Researcher: The target is an Ig-like domain-containing protein: KLNINLEPGEYILTATDPLTGLQMSYNITVLPVLFADNLEMKYKDGSTFNTLVLNGEGKPLANAKVTFNVNGVFYTKYSNSSGIAKLNINLMAGEYIITSEYDGMRISNTITIKD

The starting nanobody is: EVQLVESGGGLVQPGGSLRLSCAASGFTFSLPYRIHWVRRAPGKGEELVARISTFGGSDYYADSVKGRFTISADISKNTAYLQMNSLRVEDTAVYYCARSRIKTAYRSGDDDYDHWGQGTLVTVSS

Folding the sequences together gives this model.
């Protein structure tokens, strides 16, 4: 197996057979794995902040450990069978930054809470 | 090729209901996109009517349609819907389905609709 530590994008891998010198080229597509949208909600309306985790093949990744940072407080949730980790939001009206982390990858979003 | 095909428009009396459909091809709703319903009436610009994220983000409704319109999506059918109830004459417009992208860990965000359907006409008149 080849471990890929590349940003999302398209790449060309060229392999050379050391015995014959024959070269083969392959196309590699690296997909993004962590997705989140900004949240707009009313105070205490029961909304969750959702982060989607996909595996490297673009399919939902269940049981992924996602850490949320909101107001300097960390919460750990695990993704469900649809790849979604959810955090219930019970903050006072205002605007907040939330950061989701999975496997060293981070995404930051806004939460807007209206009264 | 990404395509969005609207259907379900037509002529309806005030107080009536219509359900618009937006069938998508060339991408799947399992990837995180926003689907928007945007309308244009003669002599007016675009109005964002409703927006949904396919993985459970916040829905948006224009104030003029709150409580009357409901946006939804069926991932298994790759189709978004706009249920329009209690229709009024001022709802008369061409309704478009449009797509935009959601922020990823590697992309800062998206600002623009990247694909549009051809539109479906809704006429509300007595």
């Amino acid at each position: 197996k080849l471990n890929i530590n590349l940003e999302p994008g398209e790449y060309i891998l060229t392999a050379t057979d050391p015995l014959t010198g024959l070269q083969m080229s392959y196309n590699i597509t690296v997909l993004p794995v962590l997705f989140a949208d900004n949240l707009e909600m009313k105070y205490k309306d029961g909304s969750t902040f959702n982060t989607l985790v996909l595996n490297g093949e673009g399919k939902p990744l269940a049981n992924a450990k996602v850490t949320f940072n909101v107001n300097g407080v960390f919460y750990t949730k695990y993704s469900n069978s649809s790849g979604i980790a959810k955090l219930n939001i019970n903050l006072m009206a205002g605007e907040y930054i939330i950061t989701s982390e999975y496997d060293g990858m981070r995404i930051s979003n806004t939460i807007t809470i209206k009264d | 090729e990404v395509q969005l095909v609207e259907s379900g428009g037509g002529l309806v009396q005030p107080g009536g209901s219509l359900r618009l459909s937006c069938a998508a091809s060339g991408f799947t709703f399992s990837l995180p996109y926003r689907i928007h319903w945007v309308r244009r009436a003669p002599g007016k610009g675009e109005e964002l009517v409703a927006r949904i994220s396919t993985f459970g983000g916040s829905d948006y409704y224009a104030d003029s349609v709150k409580g009357r319109f409901t946006i939804s999506a069926d991932i298994s059918k790759n189709t978004a819907y706009l249920q329009m109830n209690s229709l009024r004459v001022e709802d008369t417009a061409v309704y478009y389905c449009a797509r935009s992208r959601i922020k990823t860990a590697y992309r800062s965000g998206d600002d623009d609709y990247d694909h549009w359907g051809q539109g479906t006409l809704v006429t509300v008149s007595s």

Where is the site?

Modeller: It spans target strand residues including F35, L39, F49, N50, L52 and I84, and loop residues including D37, N38 and P60. All structures and binding outcomes here are computed, not measured. Numbering runs sequentially along each chain, without an antibody scheme.

Researcher: Is S to E at position 53, in CDR2, better, worse or the same for binding?

Modeller: Worse, by prediction. Neither design docks convincingly, so contacts cannot explain why. The start remains the reference, our best design so far.

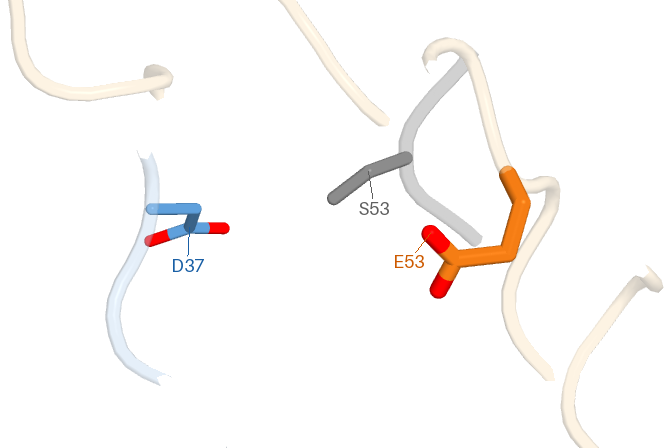
S to E at position 53, with the old side chain gray, the new one orange and target D37 blue. These views use one predicted model apiece and draw its polar contacts as dashes; the text follows the consensus of the predictions, so the two can differ.

Researcher: Give me a call on S to P at position 53 with T to S at position 104: keep, cut or indifferent?

Modeller: Keep; predicted binding improves, making this the reference. A defined pose appears, with P53 against target D37 and S104, in CDR3, against target P32 and F35. Proline may stiffen CDR2, but neither substitution can be credited alone.

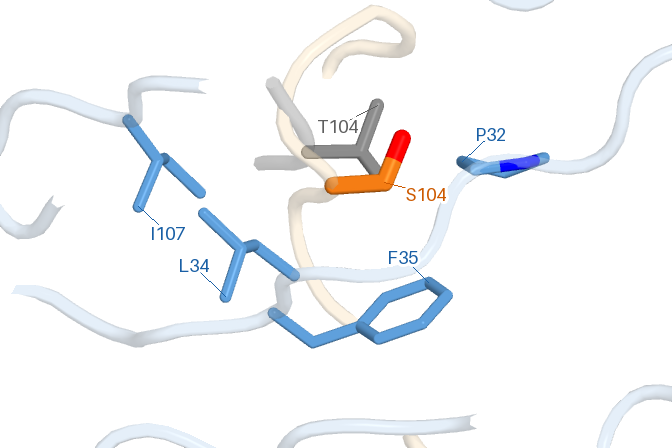
T to S at position 104, with target P32, L34, F35 and I107.

Researcher: What's the verdict on Y to P at position 106, in CDR3?

Modeller: Favourable: modelled binding improves greatly, and this becomes the reference. Tyrosine rests on target P8, whereas proline has no lasting contact, but binder F55 gains target A36. The benefit may come through loop shape.

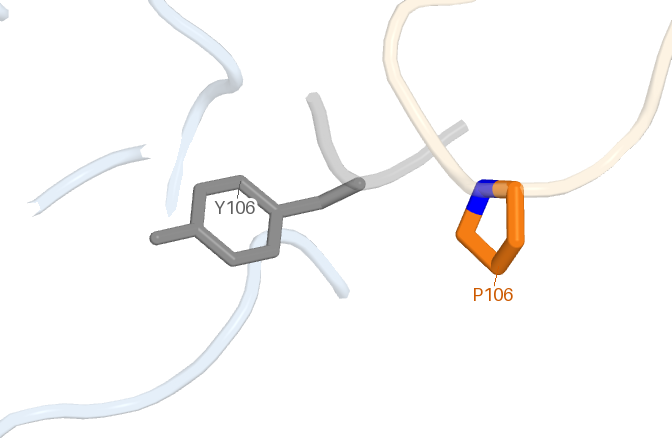
Y to P at position 106, with the old binder laid onto the new pose.

Researcher: Is binding gained or reduced with L to F at position 31, F to Y at position 55 and R to N at position 101?

Modeller: Sharply reduced in the prediction, with no reliable pose. In the reference, F55 of CDR2 lies against target F35, A36, N50, L52 and I84, while L31 only grazes the target and R101 has no stable contact. A hydroxyl may suit that largely nonpolar patch poorly, though this variant doesn't isolate it.

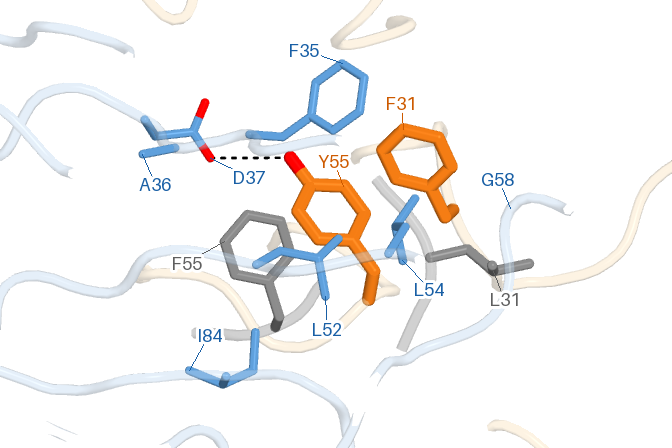
F to Y at position 55 and L to F at position 31, with target F35, L52 and I84.

Researcher: Does G to V at position 56 help or hurt?

Modeller: It hurts predicted binding badly. This CDR2 glycine makes a backbone hydrogen bond to target N50, and with valine the pose becomes uncertain. A branched side chain probably crowds the site or disfavours the loop's backbone shape.

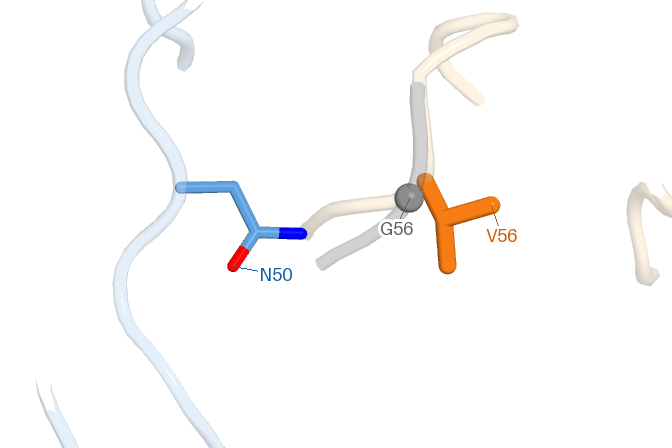
G to V at position 56, with target N50.

Researcher: Is the variant with S to N at position 58, K to G at position 103 and S to T at position 104 better, worse or the same?

Modeller: Worse, as modelled. In CDR2, N58 bonds to the target backbone at D37 and N50 instead of D37 and N38, and reaches target F49. T104 adds target F35, which G103 brushes, unlike the lysine. However, binder S30 loses target S82, and F55 loses target F35 and A36. Blame can't be apportioned.

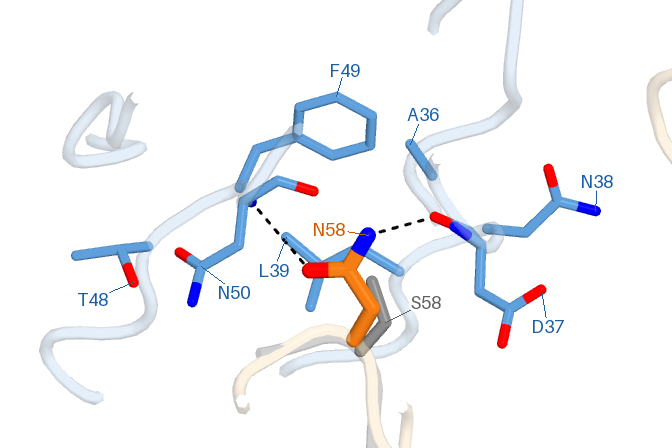
S to N at position 58, with target D37, N38, F49 and N50.

Researcher: Your call on P to N at position 106: keep, cut or indifferent?

Modeller: Cut; predicted binding worsens. Asparagine gains only a glancing contact with target S108, while binder S30 and F55 lose target S82 and A36, respectively. That fits a role for proline in shaping CDR3.

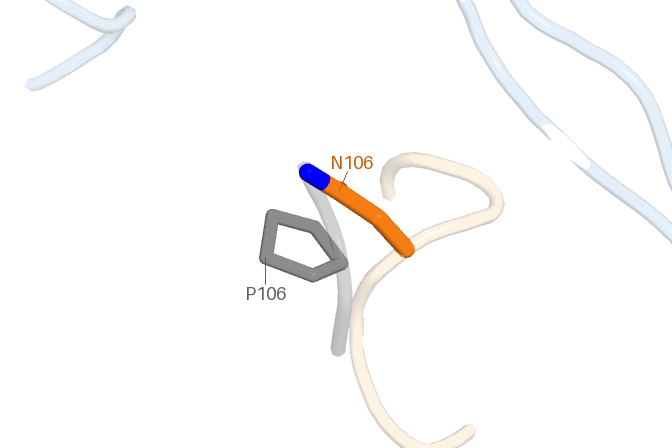
P to N at position 106, with no target residue close enough to draw.

Researcher: What's the verdict on S to N at position 30, F to P at position 55 and G to S at position 57?

Modeller: Unfavourable, with much weaker predicted binding and no dependable pose. In the reference, S30 of CDR1 meets target S82, and G57 skims target T48 and N50. Proline at 55 removes both the aromatic ring and the backbone NH, a plausible but unisolated cause.

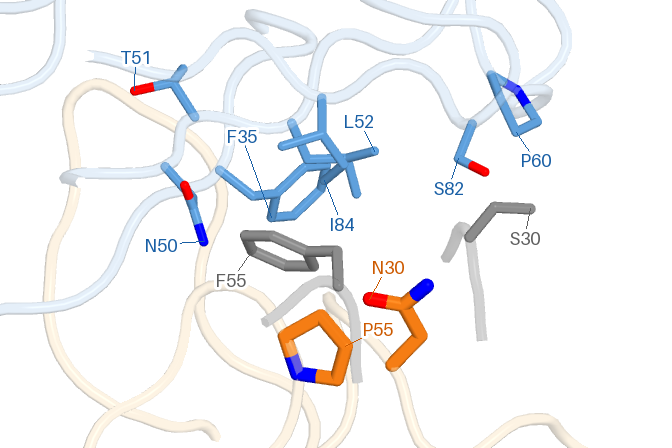
F to P at position 55 and S to N at position 30, with target N50, L52 and S82.

Researcher: Is binding gained or reduced with L to A at position 31, S to Q at position 58 and S to T at position 104?

Modeller: Gained, by prediction, and all three enter the reference. Q58 hydrogen-bonds to the target backbone at D37 and N50, and extends serine's packing from target D37 to N38, L39, F49 and N50. A31 stays peripheral, and position 104 moves from target P32 to F35. Binder S30 loses target S82, and F55 loses target F35 and A36. Glutamine's reach may outweigh those losses, though the substitutions come together.

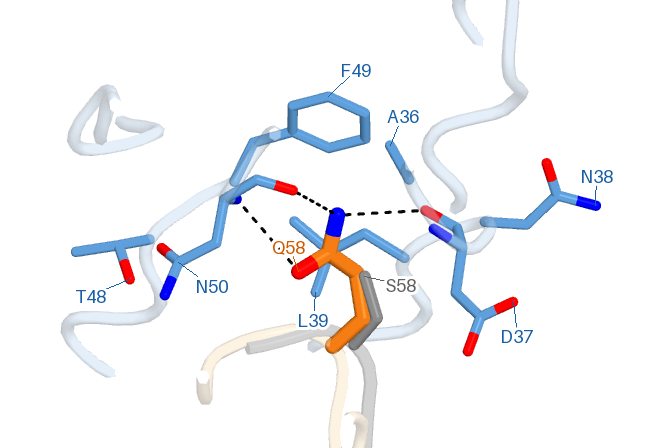
S to Q at position 58, with target D37, L39, F49 and N50.

Researcher: Does Q to M at position 58 help or hurt?

Modeller: It hurts modelled binding severely. Methionine keeps most of the packing but loses the hydrogen bonds, and binder R34 stops packing against target D37. S30 and F55 regain their lost contacts without compensating, suggesting that this stretch of target backbone needs a polar partner.

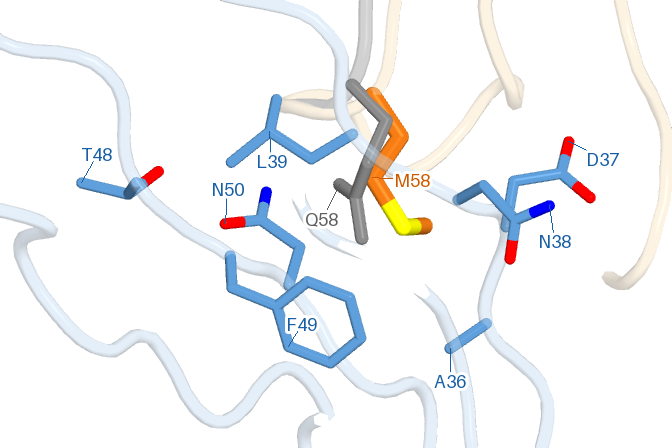
Q to M at position 58, with target D37, L39, F49 and N50.

Researcher: Is Q to H at position 58 better, worse or the same?

Modeller: Worse, in the prediction. Histidine keeps the bonds to the target backbone and trades packing on N38 for a bond there, but binder F55 loses its backbone bond to target N50. The rigid ring may fit at its neighbour's expense.

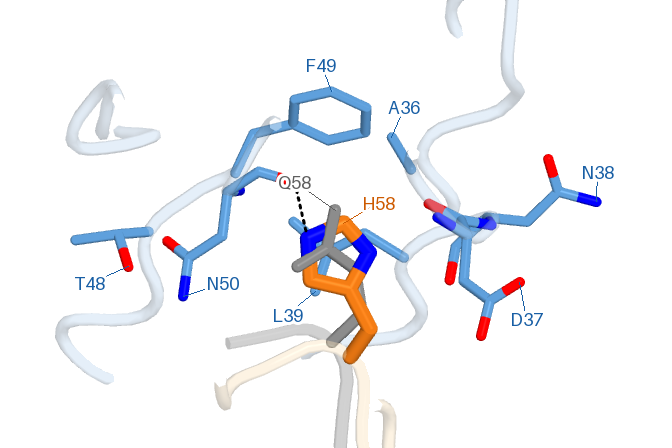
Q to H at position 58, with target D37, N38 and N50.

Researcher: Keep, cut or indifferent on P to T at position 32 with T to Y at position 104?

Modeller: Cut; expected binding worsens greatly, and no clear pose remains. In the reference, both binder residues lie against target F35, and the CDR1 proline also meets target L52. Lost rigidity, added bulk or both could be responsible.

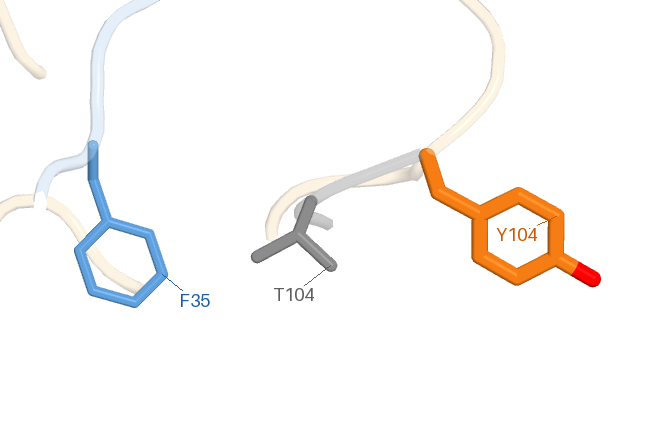
T to Y at position 104, with target F35 and the variant laid onto the reference pose.

Researcher: What's the verdict on S to M at position 30, P to R at position 53 and D to R at position 59?

Modeller: Unfavourable, with far weaker computed binding and uncertain docking. In the reference, S30 sits against target P60 and P53 against target D37, while D59 grazes target E40. Arginines might seem suited to those acids, but the bulk of any of these replacements may interfere.

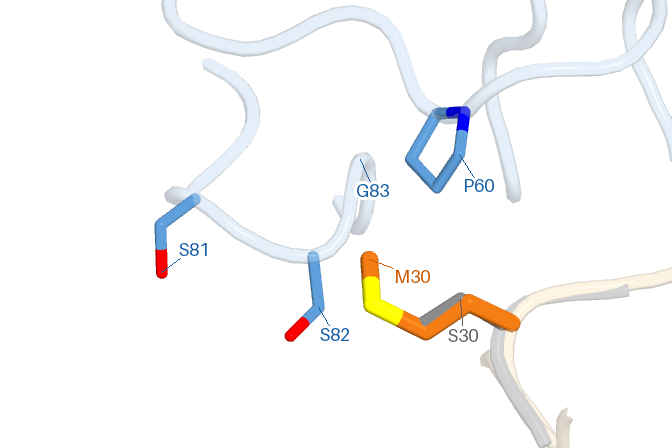
S to M at position 30, with target P60 and S82 and the variant laid onto the reference pose.

Researcher: Is binding gained or reduced with Q to N at position 58 and D to S at position 110?

Modeller: Reduced, as predicted. The shorter amide keeps the hydrogen bonds but no longer packs against target N38, L39 or N50. Position 110, in CDR3, has no persistent target contact either way.

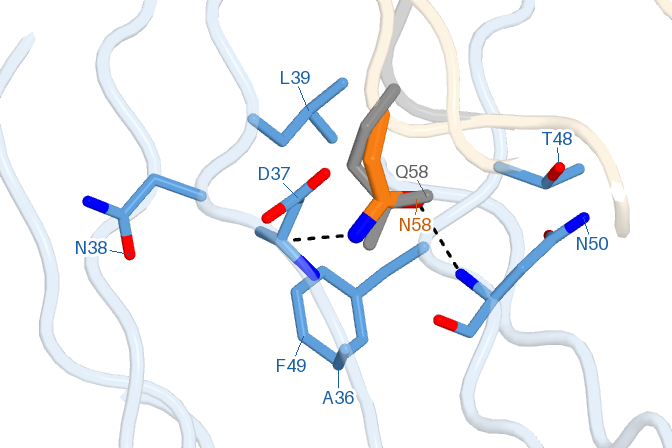
Q to N at position 58, with target N38, L39 and N50.

Researcher: Does Q to N at position 58 alone help or hurt?

Modeller: It hurts predicted binding greatly. The same packing disappears, and a new salt bridge from binder K66 to target E40 doesn't make up for it, so length appears to matter. Serine at 110 seems to soften the loss in the previous variant, which the contacts don't explain.

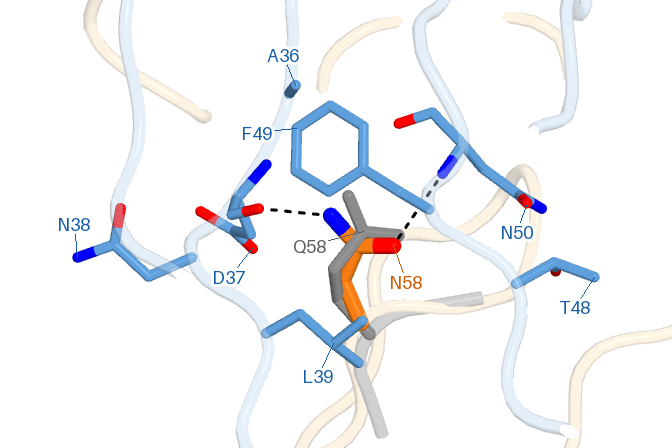
Q to N at position 58, with target D37, F49 and N50.

Researcher: Is F to D at position 55 with Q to V at position 58 better, worse or the same?

Modeller: Far worse, by prediction, with no trustworthy pose. Aspartate would put charge where phenylalanine covers target L52 and I84, and valine's side chain cannot make glutamine's hydrogen bonds. Either could be costly.

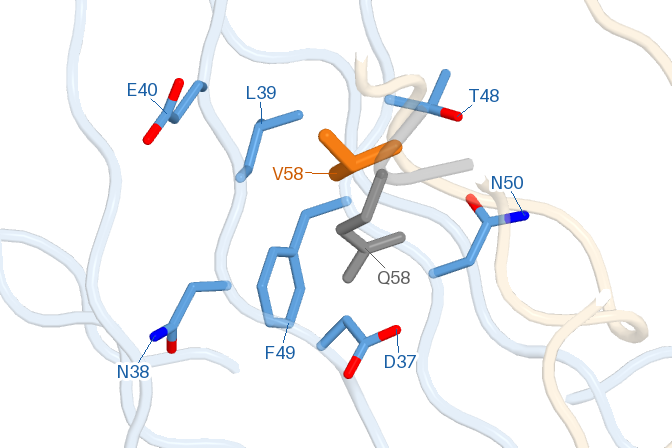
Q to V at position 58, with target D37 and N50 and the variant laid onto the reference pose.

Researcher: Your call on P to I at position 32, R to H at position 34 and F to H at position 55?

Modeller: Cut; modelled binding worsens sharply, and the pose shifts. I32 keeps target F35 but loses L52, H34 lacks arginine's salt bridge to target D37, and H55 moves to target E57, G58 and K59. Binder S30, P53 and G56 also lose their contacts. No single substitution can be blamed.

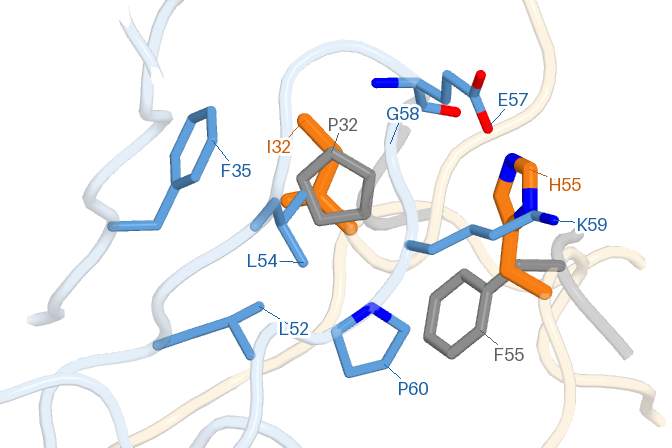
F to H at position 55 and P to I at position 32, with target F35, L52 and E57 and the old binder laid onto the new pose.

Researcher: Which design is best overall?

Modeller: The reference carrying A31, P53, Q58 and P106, with threonine restored at 104. It has a confidently modelled interface and is predicted to bind far better than the start: EVQLVESGGGLVQPGGSLRLSCAASGFTFSAPYRIHWVRRAPGKGEELVARIPTFGGQDYYADSVKGRFTISADISKNTAYLQMNSLRVEDTAVYYCARSRIKTAPRSGDDDYDHWGQGTLVTVSS

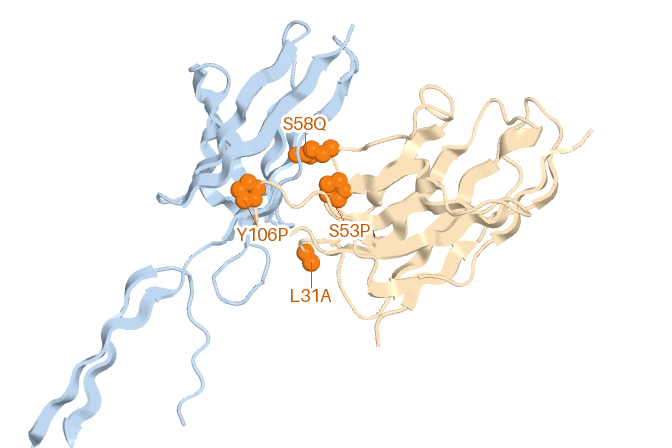
The final complex, with the target pale blue, the binder pale orange and side chains differing from the start as orange spheres.

Researcher: What does this target want from a binder?

Modeller: The predictions favour a CDR2 that combines packing with hydrogen bonds: a long, flexible amide at 58 for the target backbone at D37 and N50, glycine at 56 beside target N50, and phenylalanine at 55 over target L52 and I84. Around these, binder R34 pairs its charge with target D37, which P53 also touches; binder P32 and T104 cover target F35; and S30 meets target P60. Proline is favoured at 106, probably for loop shape.

The predictions argue against shorter, nonpolar or ring-shaped replacements for Q58, valine at 56 and glutamate at 53. Every variant replacing binder F55 or P32 also fares much worse, although those substitutions always come with others.